# Nanobody variants against a nuclear transport factor 2 family protein

The target is a nuclear transport factor 2 family protein from Hyphomicrobiales.

Target sequence: MALRDIWADYESAWAQTDPNKRSDALRRTLDGTFVYVDPNIRTEGHEQLSQYIGELQKNIPGMRVITRSFAEHHGSCLVNWTLEDGQDNAVAAGVTCGECGANGLLLKASVFYGSPAS

Starting nanobody (VHH), numbered sequentially along the chain: QVQLVESGGGLVQAGGSLRLSCAASGSINYIPTMGWYRQAPGKERELVAAIKNDGSTDYADSVKGRFTISRDNAKNTVYLQMNSLKPEDTAVYYCNFYALTIEGGKIIFDDYWGKGTPVTVSS

The two are predicted to dock like this:
């Protein structure tokens, strides 16, 4: 499975409000040692990340992460994305650097938010 | 340095109408909820009306059918149309935004409050 496909499956978890389905998507895409970092938090494994996603969803109803560009090489990816709510209101934008292991599972995602809309 | 500024309050006779407005200044990225609260002397602050980004609304029972909340996302502004006013509607009215800002690269959700606008309904 290509890194773009694994990443898309991982990204779908950010829109999944059912905690069981969200955890399933994270388990099938993330290595057990997966590290997620953004400016607010660092999580390890899929359970901490699943909880964090759930908390963001409470504040951003209908939250979706939309890939705007995707580049990859040698198991790394650089993804430009936007975050929208269920009414297509812009919430945030940013860039994520992802790392994938030899087993086809994600090892790390490092997130930076873009400039705020004025 | 988000600041909320209310306008439209004042003195009105029972049965009359007022329209409150509240606009935010400063940089805000996203506002999930805008609302109006009120506080009469000697009473606790109570929710009057709230409106979410999807247009869904919540009203206090005491104002249903008389008050209408609306929002203009392009102007970061919330409105409260108050019709058929009663003396018991006399209070200071506060606007509230639950909002997301990005400060120092971080996402921050917080409540922002206006200073309040007094409304007096005379009998």
């Amino acid at each position: 499975m290509a890194l773009r496909d694994i990443w898309a499956d991982y990204e779908s978890a950010w829109a999944q409000t059912d905690p069981n389905k969200r955890s399933d998507a994270l388990r099938r895409t993330l290595d057990g040692t997966f590290v997620y970092v953004d400016p607010n938090i660092r999580t390890e494994g899929h359970e901490q990340l699943s909880q964090y996603i759930g908390e963001l969803q409470k504040n951003i109803p209908g939250m979706r992460v939309i890939t705007r560009s995707f580049a990859e090489h040698h198991g790394s990816c650089l993804v430009n994305w936007t975050l929208e709510d269920g009414q297509d209101n812009a919430v945030a934008a940013g860039v994520t650097c992802g790392e994938c292991g030899a087993n086809g599972l994600l090892l790390k995602a490092s997130v930076f938010y873009g400039s705020p809309a004025s | 340095q988000v600041q909320l500024v209310e306008s439209g309050g004042g003195l009105v006779q029972a049965g009359g109408s007022l329209r409150l407005s509240c606009a935010a200044s400063g940089s805000i990225n996203y506002i999930p909820t805008m609302g109006w609260y009120r506080q009469a002397p000697g009473k606790e602050r109570e929710l009057v009306a709230a409106i979410k980004n999807d247009g869904s609304t919540d009203y206090a029972d005491s104002v249903k059918g008389r008050f209408t909340i609306s929002r203009d996302n392009a102007k970061n502004t919330v409105y409260l149309q108050m019709n058929s006013l009663k003396p018991e509607d006399t209070a200071v009215y506060y606007c509230n935004f639950y909002a997301l800002t990005i400060e120092g690269g971080k996402i921050i959700f917080d409540d922002y409050w206006g200073k309040g606008t007094p409304v007096t309904v005379s009998s």

All structures and binding effects described here are computed predictions, not measurements.

## Variant 1

N29Y/Y30F/I107S is predicted to be severely damaging. In the starting design, the first baseline, binder N29 rests against target P116, while binder Y30 packs against target I60, D85 and V91 and hydrogen-bonds to D85. Binder I107 lies on target Y113 and makes a backbone hydrogen bond to target N40. The variant cannot be placed reliably, so the lost hydroxyl, the smaller side chain at 107 and the added bulk at 29 all remain suspects.

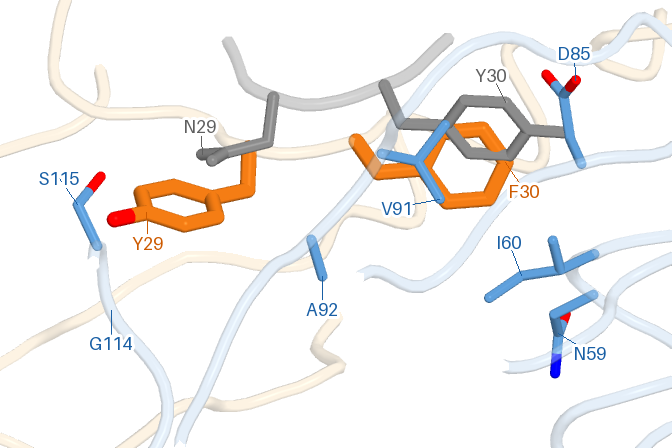
Y30F and N29Y near target I60, D85 and V91, with old side chains in gray, new ones in orange and target residues in blue. Each close-up shows one of several predicted models, with close polar atoms joined by dashes; some don't hold up in repeat predictions, and the text doesn't count them.

## Variant 2

The calculation strongly disfavors Y30R/N53D/L100D and finds no dependable binding geometry. Binder N53 hydrogen-bonds to target D85 in the baseline, and an aspartate there could be repelled. The other changes put charges near target V91, where binder Y30 packs and L100 makes slight contact.

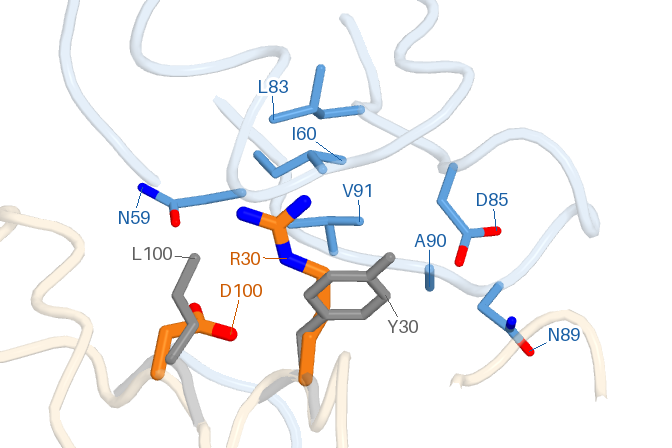
Y30R and L100D, overlaid on the baseline pose, near target I60, D85 and V91.

## Variant 3

Y30T/G105K/F109L is predicted to be highly damaging, and its placement is uncertain. It removes the binder rings at 30 and 109, both of which contact target I60, and adds a lysine where glycine grazes target P39 and Y113. Lost aromatic packing is a plausible but unisolated cause.

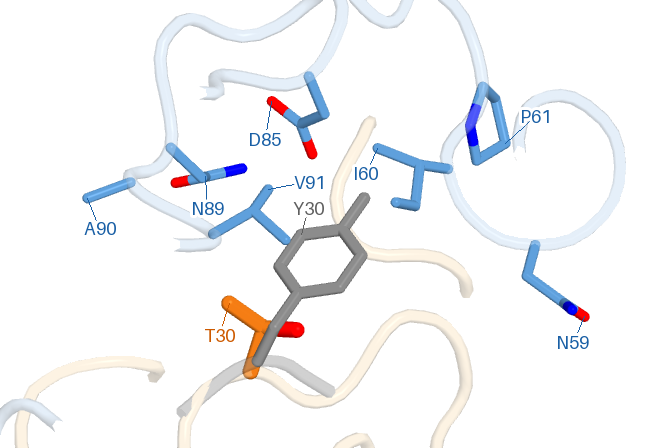
Y30T, overlaid on the baseline pose, near target I60, D85 and V91.

## Variant 4

N53R/G105Q/I108K is predicted to be advantageous and becomes the baseline. Where glycine hardly reached the target, binder Q105 packs against target P39, F112 and Y113 and hydrogen-bonds to the Y113 backbone. Glutamine offers both length and an amide suited to an exposed strand backbone.

Binder R53 turns the hydrogen bond with target D85 into a salt bridge, while position 108 remains without stable contact. Binder P32, I102 and I107 gain packing on target N59, A92 and P39, respectively, and binder K106 leaves P39. This variant alone cannot apportion the credit.

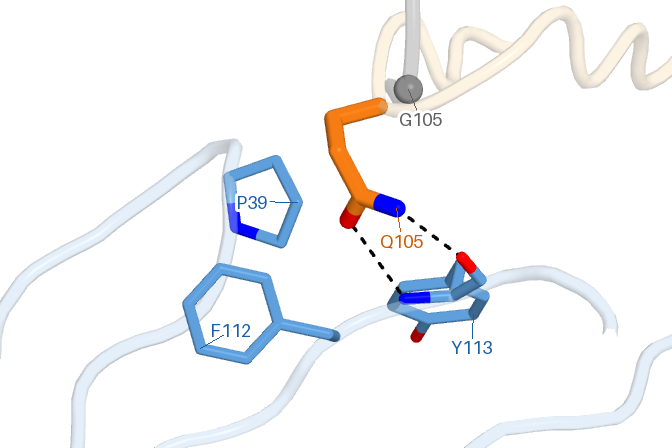
G105Q beside target P39, F112 and Y113.

## Variant 5

N29Q/I102F/G104S is heavily disfavored by the calculation. In the baseline, binder N29 hydrogen-bonds to the backbone of target V91, binder I102 packs on target A92 and Y113, and binder G104 brushes Y113. All three side chains grow, which might crowd these strands, but no reliable complex emerges to test that idea.

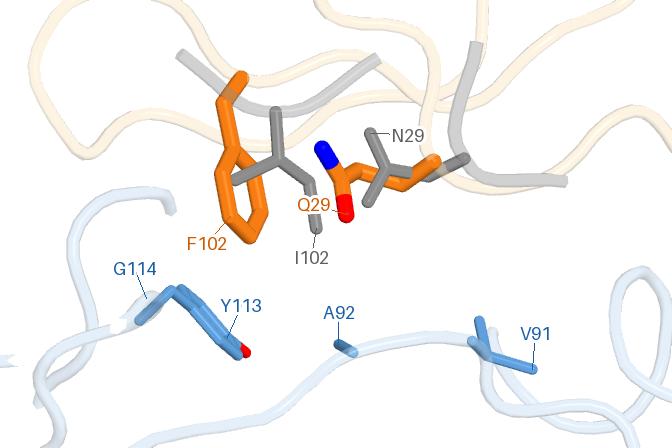
I102F and N29Q near target V91, A92 and Y113.

## Variant 6

A large predicted loss accompanies N29D/I107V/F109R, which also lacks a trustworthy pose. Aspartate cannot donate a side-chain hydrogen bond as binder N29 may do to the target V91 backbone. Valine shortens the side chain lying on target P39 and Y113, and arginine puts a charge where binder F109 covers target N59 and I60. Any of these could contribute.

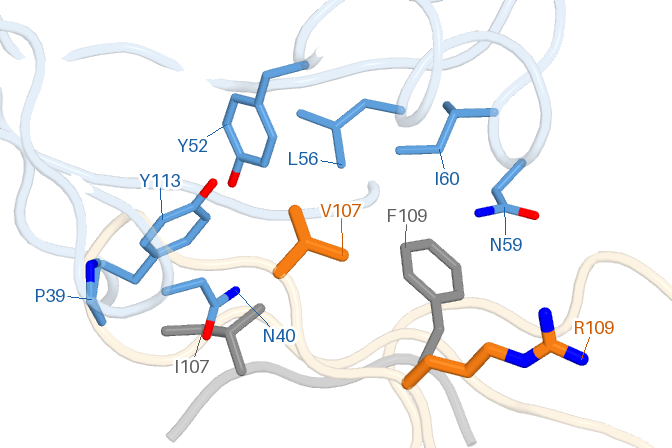
I107V and F109R, overlaid on the baseline pose, near target P39, N59, I60 and Y113.

## Variant 7

Y98K is predicted to be damaging, though less drastically than the preceding variant. Binder Y98 only skims target N59 in this baseline, and lysine makes no lasting contact. Binder I107 trades its backbone hydrogen bond to target N40 for packing, and binder R53 gains contact with target N89. The tyrosine may help organize CDR3 beyond its small direct contribution.

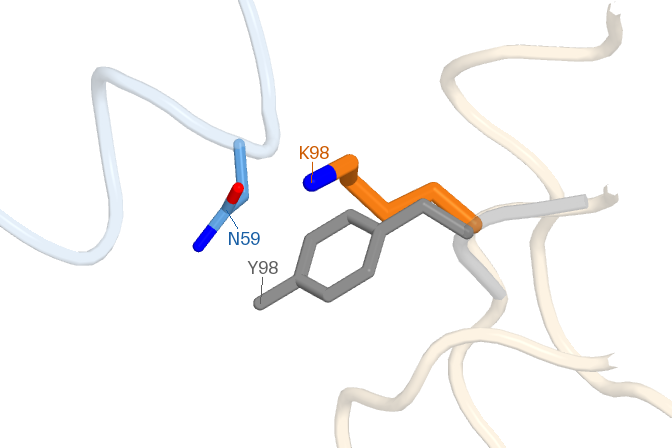
Y98K near target N59.

## Variant 8

The calculation strongly disfavors Y30F/Y98G/G104Y, leaving the binder's position unresolved. The changes remove the hydroxyl that reaches target D85, delete the ring near target N59, and insert a ring in place of a glycine beside target Y113. Variant 7 makes position 98 a suspect, and the effect of Y30F itself remains unknown.

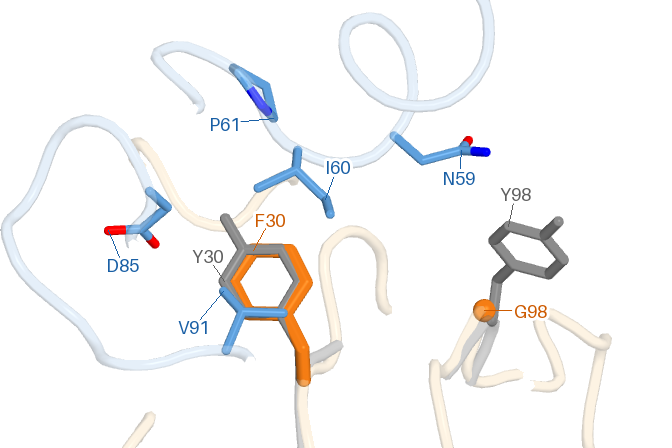
Y30F and Y98G near target N59, I60, D85 and V91.

## Variant 9

Y30I on its own is predicted to be severely damaging. Isoleucine still packs against target I60 and V91 but loses both the packing and the hydrogen bond with target D85. The backbone hydrogen bond from binder I107 to target N40 also disappears. Hydrophobicity alone seems insufficient at binder position 30, where a long, flat ring can span this patch.

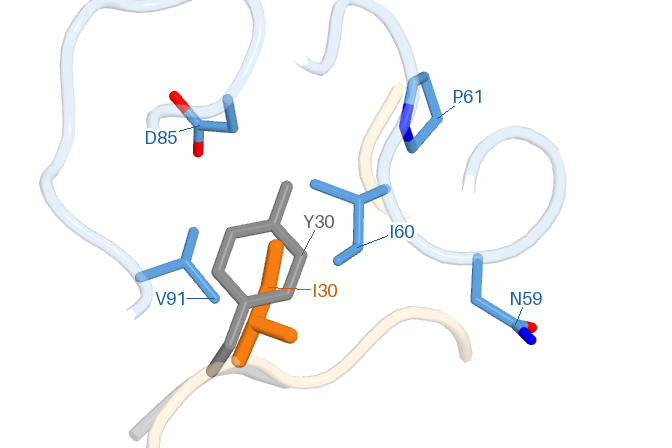
Y30I among target I60, D85 and V91.

## Variant 10

N29L/L100F/F109L is disfavored by a wide margin, and the modelled complex is unreliable. Leucine removes the amide of binder N29 beside the target V91 backbone, phenylalanine enlarges binder position 100 near the same valine, and F109L takes the ring away from target N59 and I60. Their separate effects are unresolved.

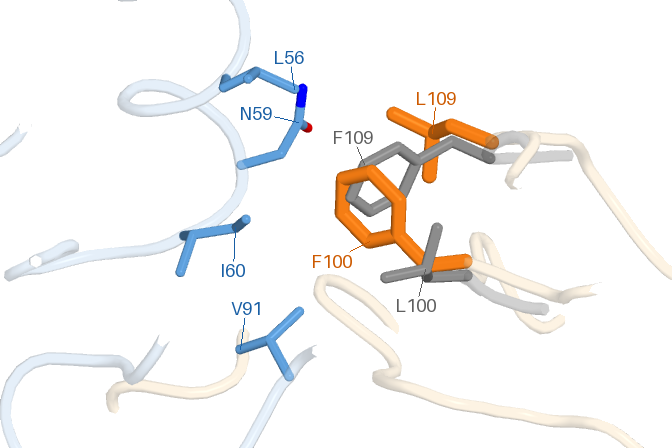
F109L and L100F near target N59, I60 and V91.

## Variant 11

P32N is favored by the calculation and is carried into the baseline. The binder's proline merely packs against target N59, whereas asparagine hydrogen-bonds to that residue's backbone. Proline has no hydrogen-bond donor, so a small polar residue probably suits this helical part of the target better. Binder Y30 loses its hydrogen bond to target D85 at the same time, suggesting that this bond is dispensable while the ring's packing remains.

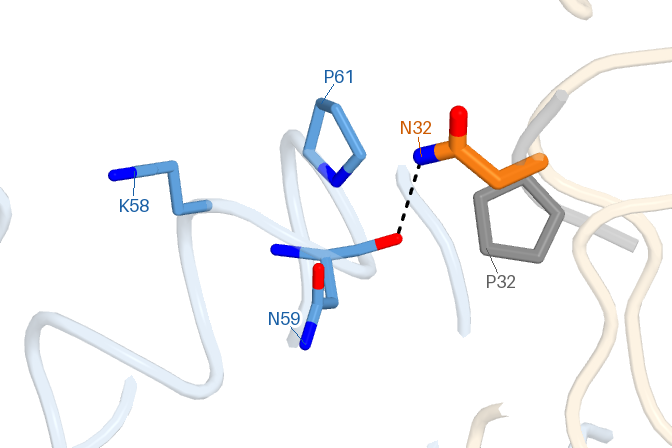
P32N beside target K58, N59 and P61.

## Variant 12

The reversion Q105G is predicted to be highly damaging. Glycine gives up the hydrogen bond to the target Y113 backbone and the contact with target F112, keeping only a light touch on target P39 and Y113. Binder N29 loses its bond to target V91, and binder I102 and I107 lose packing on target A92 and P39, respectively. The bond between binder Y30 and target D85 returns without compensating. This single change supports Q105 as an anchor that also steadies other contacts.

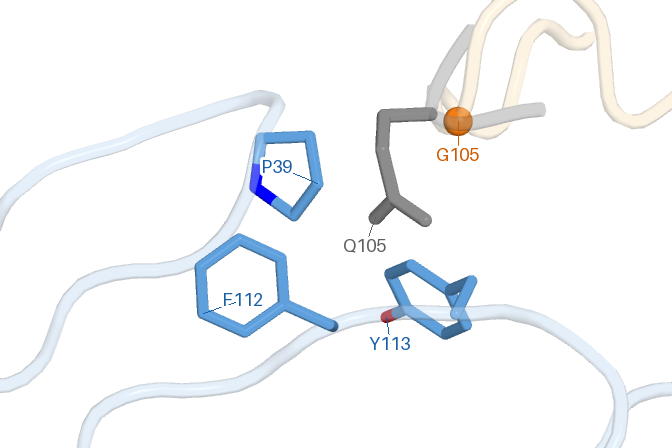
Q105G beside target P39, F112 and Y113.

## Variant 13

R53Y/D54N/D58E is predicted to be advantageous, and all three changes enter the baseline. The salt bridge from binder R53 to target D85 is lost, and the tyrosine only grazes target Q87. Binder positions 54 and 58 have no stable target contact before or after, and binder I102 loses its packing on target A92. The contacts do not explain the gain, but the salt bridge is evidently not required.

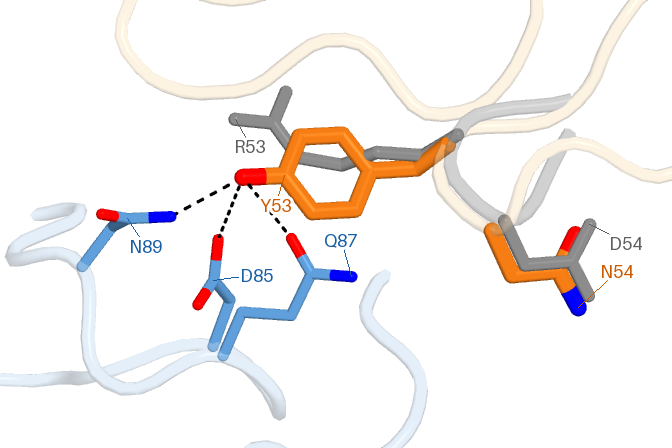
R53Y and D54N near target D85, Q87 and N89.

## Variant 14

Applied to the updated baseline, Q105G is again strongly disfavored. This time, removing the glutamine that packs on target P39, F112 and Y113 and bonds to the Y113 backbone leaves no credible pose. The CDR2 changes do not appear to relieve the dependence on binder Q105.

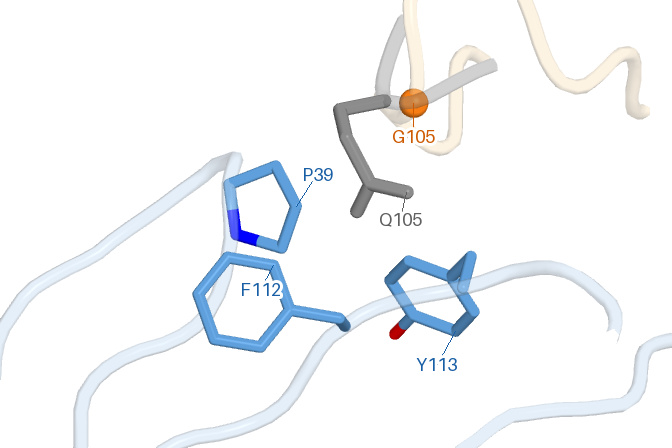
Q105G near target P39, F112 and Y113.

## Variant 15

Y53N/S56D/Q105G is predicted to be very damaging. Binder N53 and Y30 hydrogen-bond to target D85, binder N54 packs on target Q87, and binder K106 meets target P39, while position 56 still makes no stable contact. However, G105 only brushes target P39 and Y113, binder N29 loses its hold on target V91, and binder I107 leaves P39. Given variants 12 and 14, loss of the glutamine is the likeliest cause.

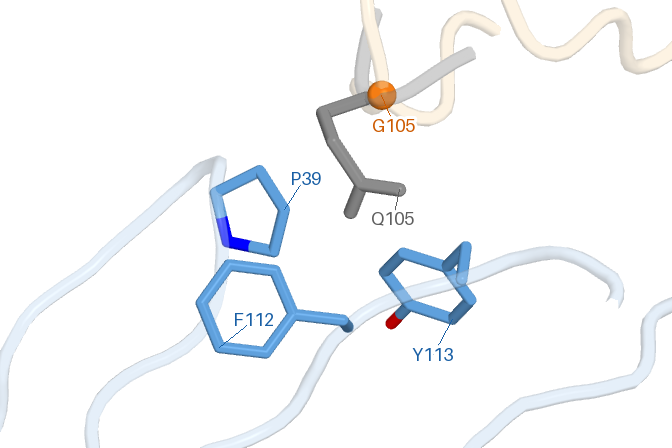
Q105G next to target P39, F112 and Y113.

## Variant 16

The calculation heavily disfavors Y98I. In this baseline, binder Y98 both packs against and hydrogen-bonds to target N59, and the shorter, nonpolar isoleucine does neither. Binder N29 also loses its contacts with target V91 and binder F109 slips off target I60, although binder Y30 regains its bond to target D85. As with Y98K, the disturbance spreads, suggesting a supporting role for the tyrosine.

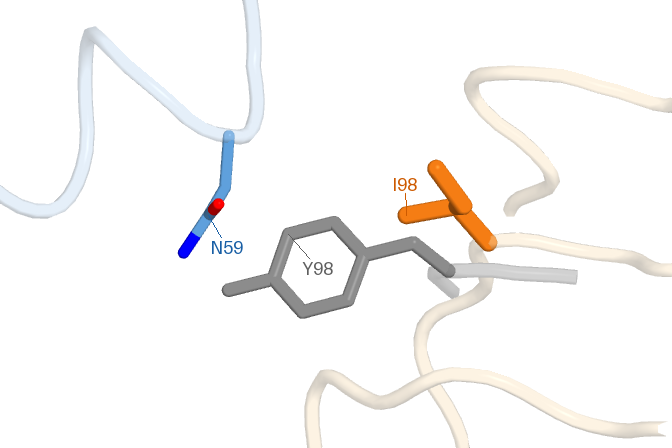
Y98I near target N59.

## Variant 17

Y53S is predicted to be tolerated, with essentially no change, and the baseline keeps its tyrosine. Both binder side chains make only glancing contact with target Q87. The ring therefore seems unnecessary and is unlikely to explain the gain in variant 13.

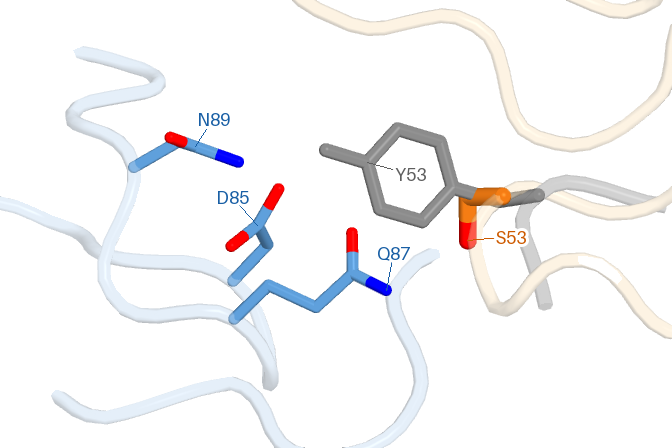
Y53S near target D85, Q87 and N89.

## Variant 18

N29M/Q105S/I107M is predicted to be severely damaging, and no well-defined complex results. The changes remove the binder amides beside the backbones of target V91 and Y113, and replace the branched side chain on target P39, N40 and Y113 with a flexible one. Serine may be too short to stand in for Q105, but that effect is not isolated.

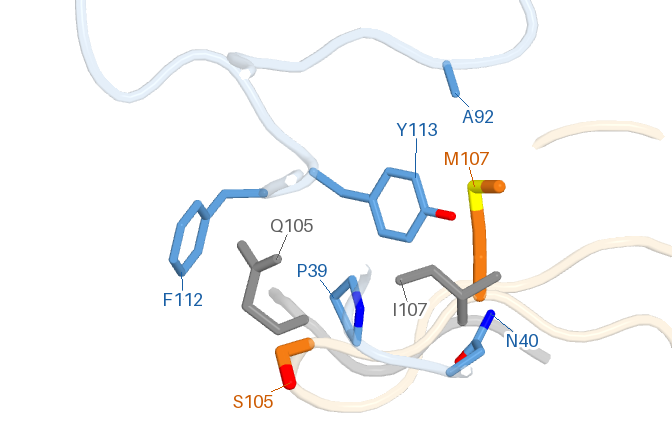
I107M and Q105S near target P39, N40, F112 and Y113.

## Final design and target preferences

The best design overall is variant 13, which differs from the start by P32N/N53Y/D54N/D58E/G105Q/I108K. It is strongly favored over the starting design, and its interface is predicted with confidence.

Final sequence: QVQLVESGGGLVQAGGSLRLSCAASGSINYINTMGWYRQAPGKERELVAAIKYNGSTEYADSVKGRFTISRDNAKNTVYLQMNSLKPEDTAVYYCNFYALTIEGQKIKFDDYWGKGTPVTVSS

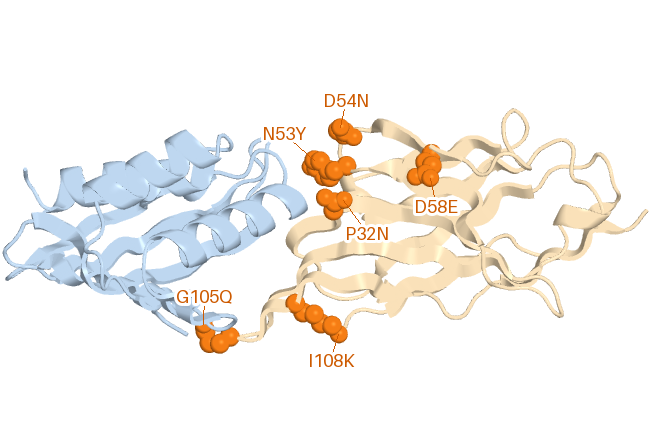
The whole final complex, with the target in pale blue, the binder in pale orange and side chains that differ from the start as orange spheres.

The predictions favor a binder that pairs amide side chains with the target's backbone and surrounds them with aromatic and aliphatic packing. Single changes support binder Q105, which packs on target P39, F112 and Y113 and bonds to the Y113 backbone, and binder N32, which bonds to the target N59 backbone. They also support tyrosine at binder position 30, across target I60, D85 and V91, and at 98, against target N59.

Binder N29 on target V91, I102 on target Y113, I107 on target P39, N40 and Y113, and F109 on target N59 and I60 complete the interface. Keeping this amide and these hydrophobic side chains is the cautious choice, although they are changed only in combinations.

The calculations argue against glycine at binder position 105, isoleucine at 30, and lysine or isoleucine at 98. Position 53 accepts tyrosine or serine, and extra polar bonds to target D85 are not predicted to make up for losing Q105 or Y98.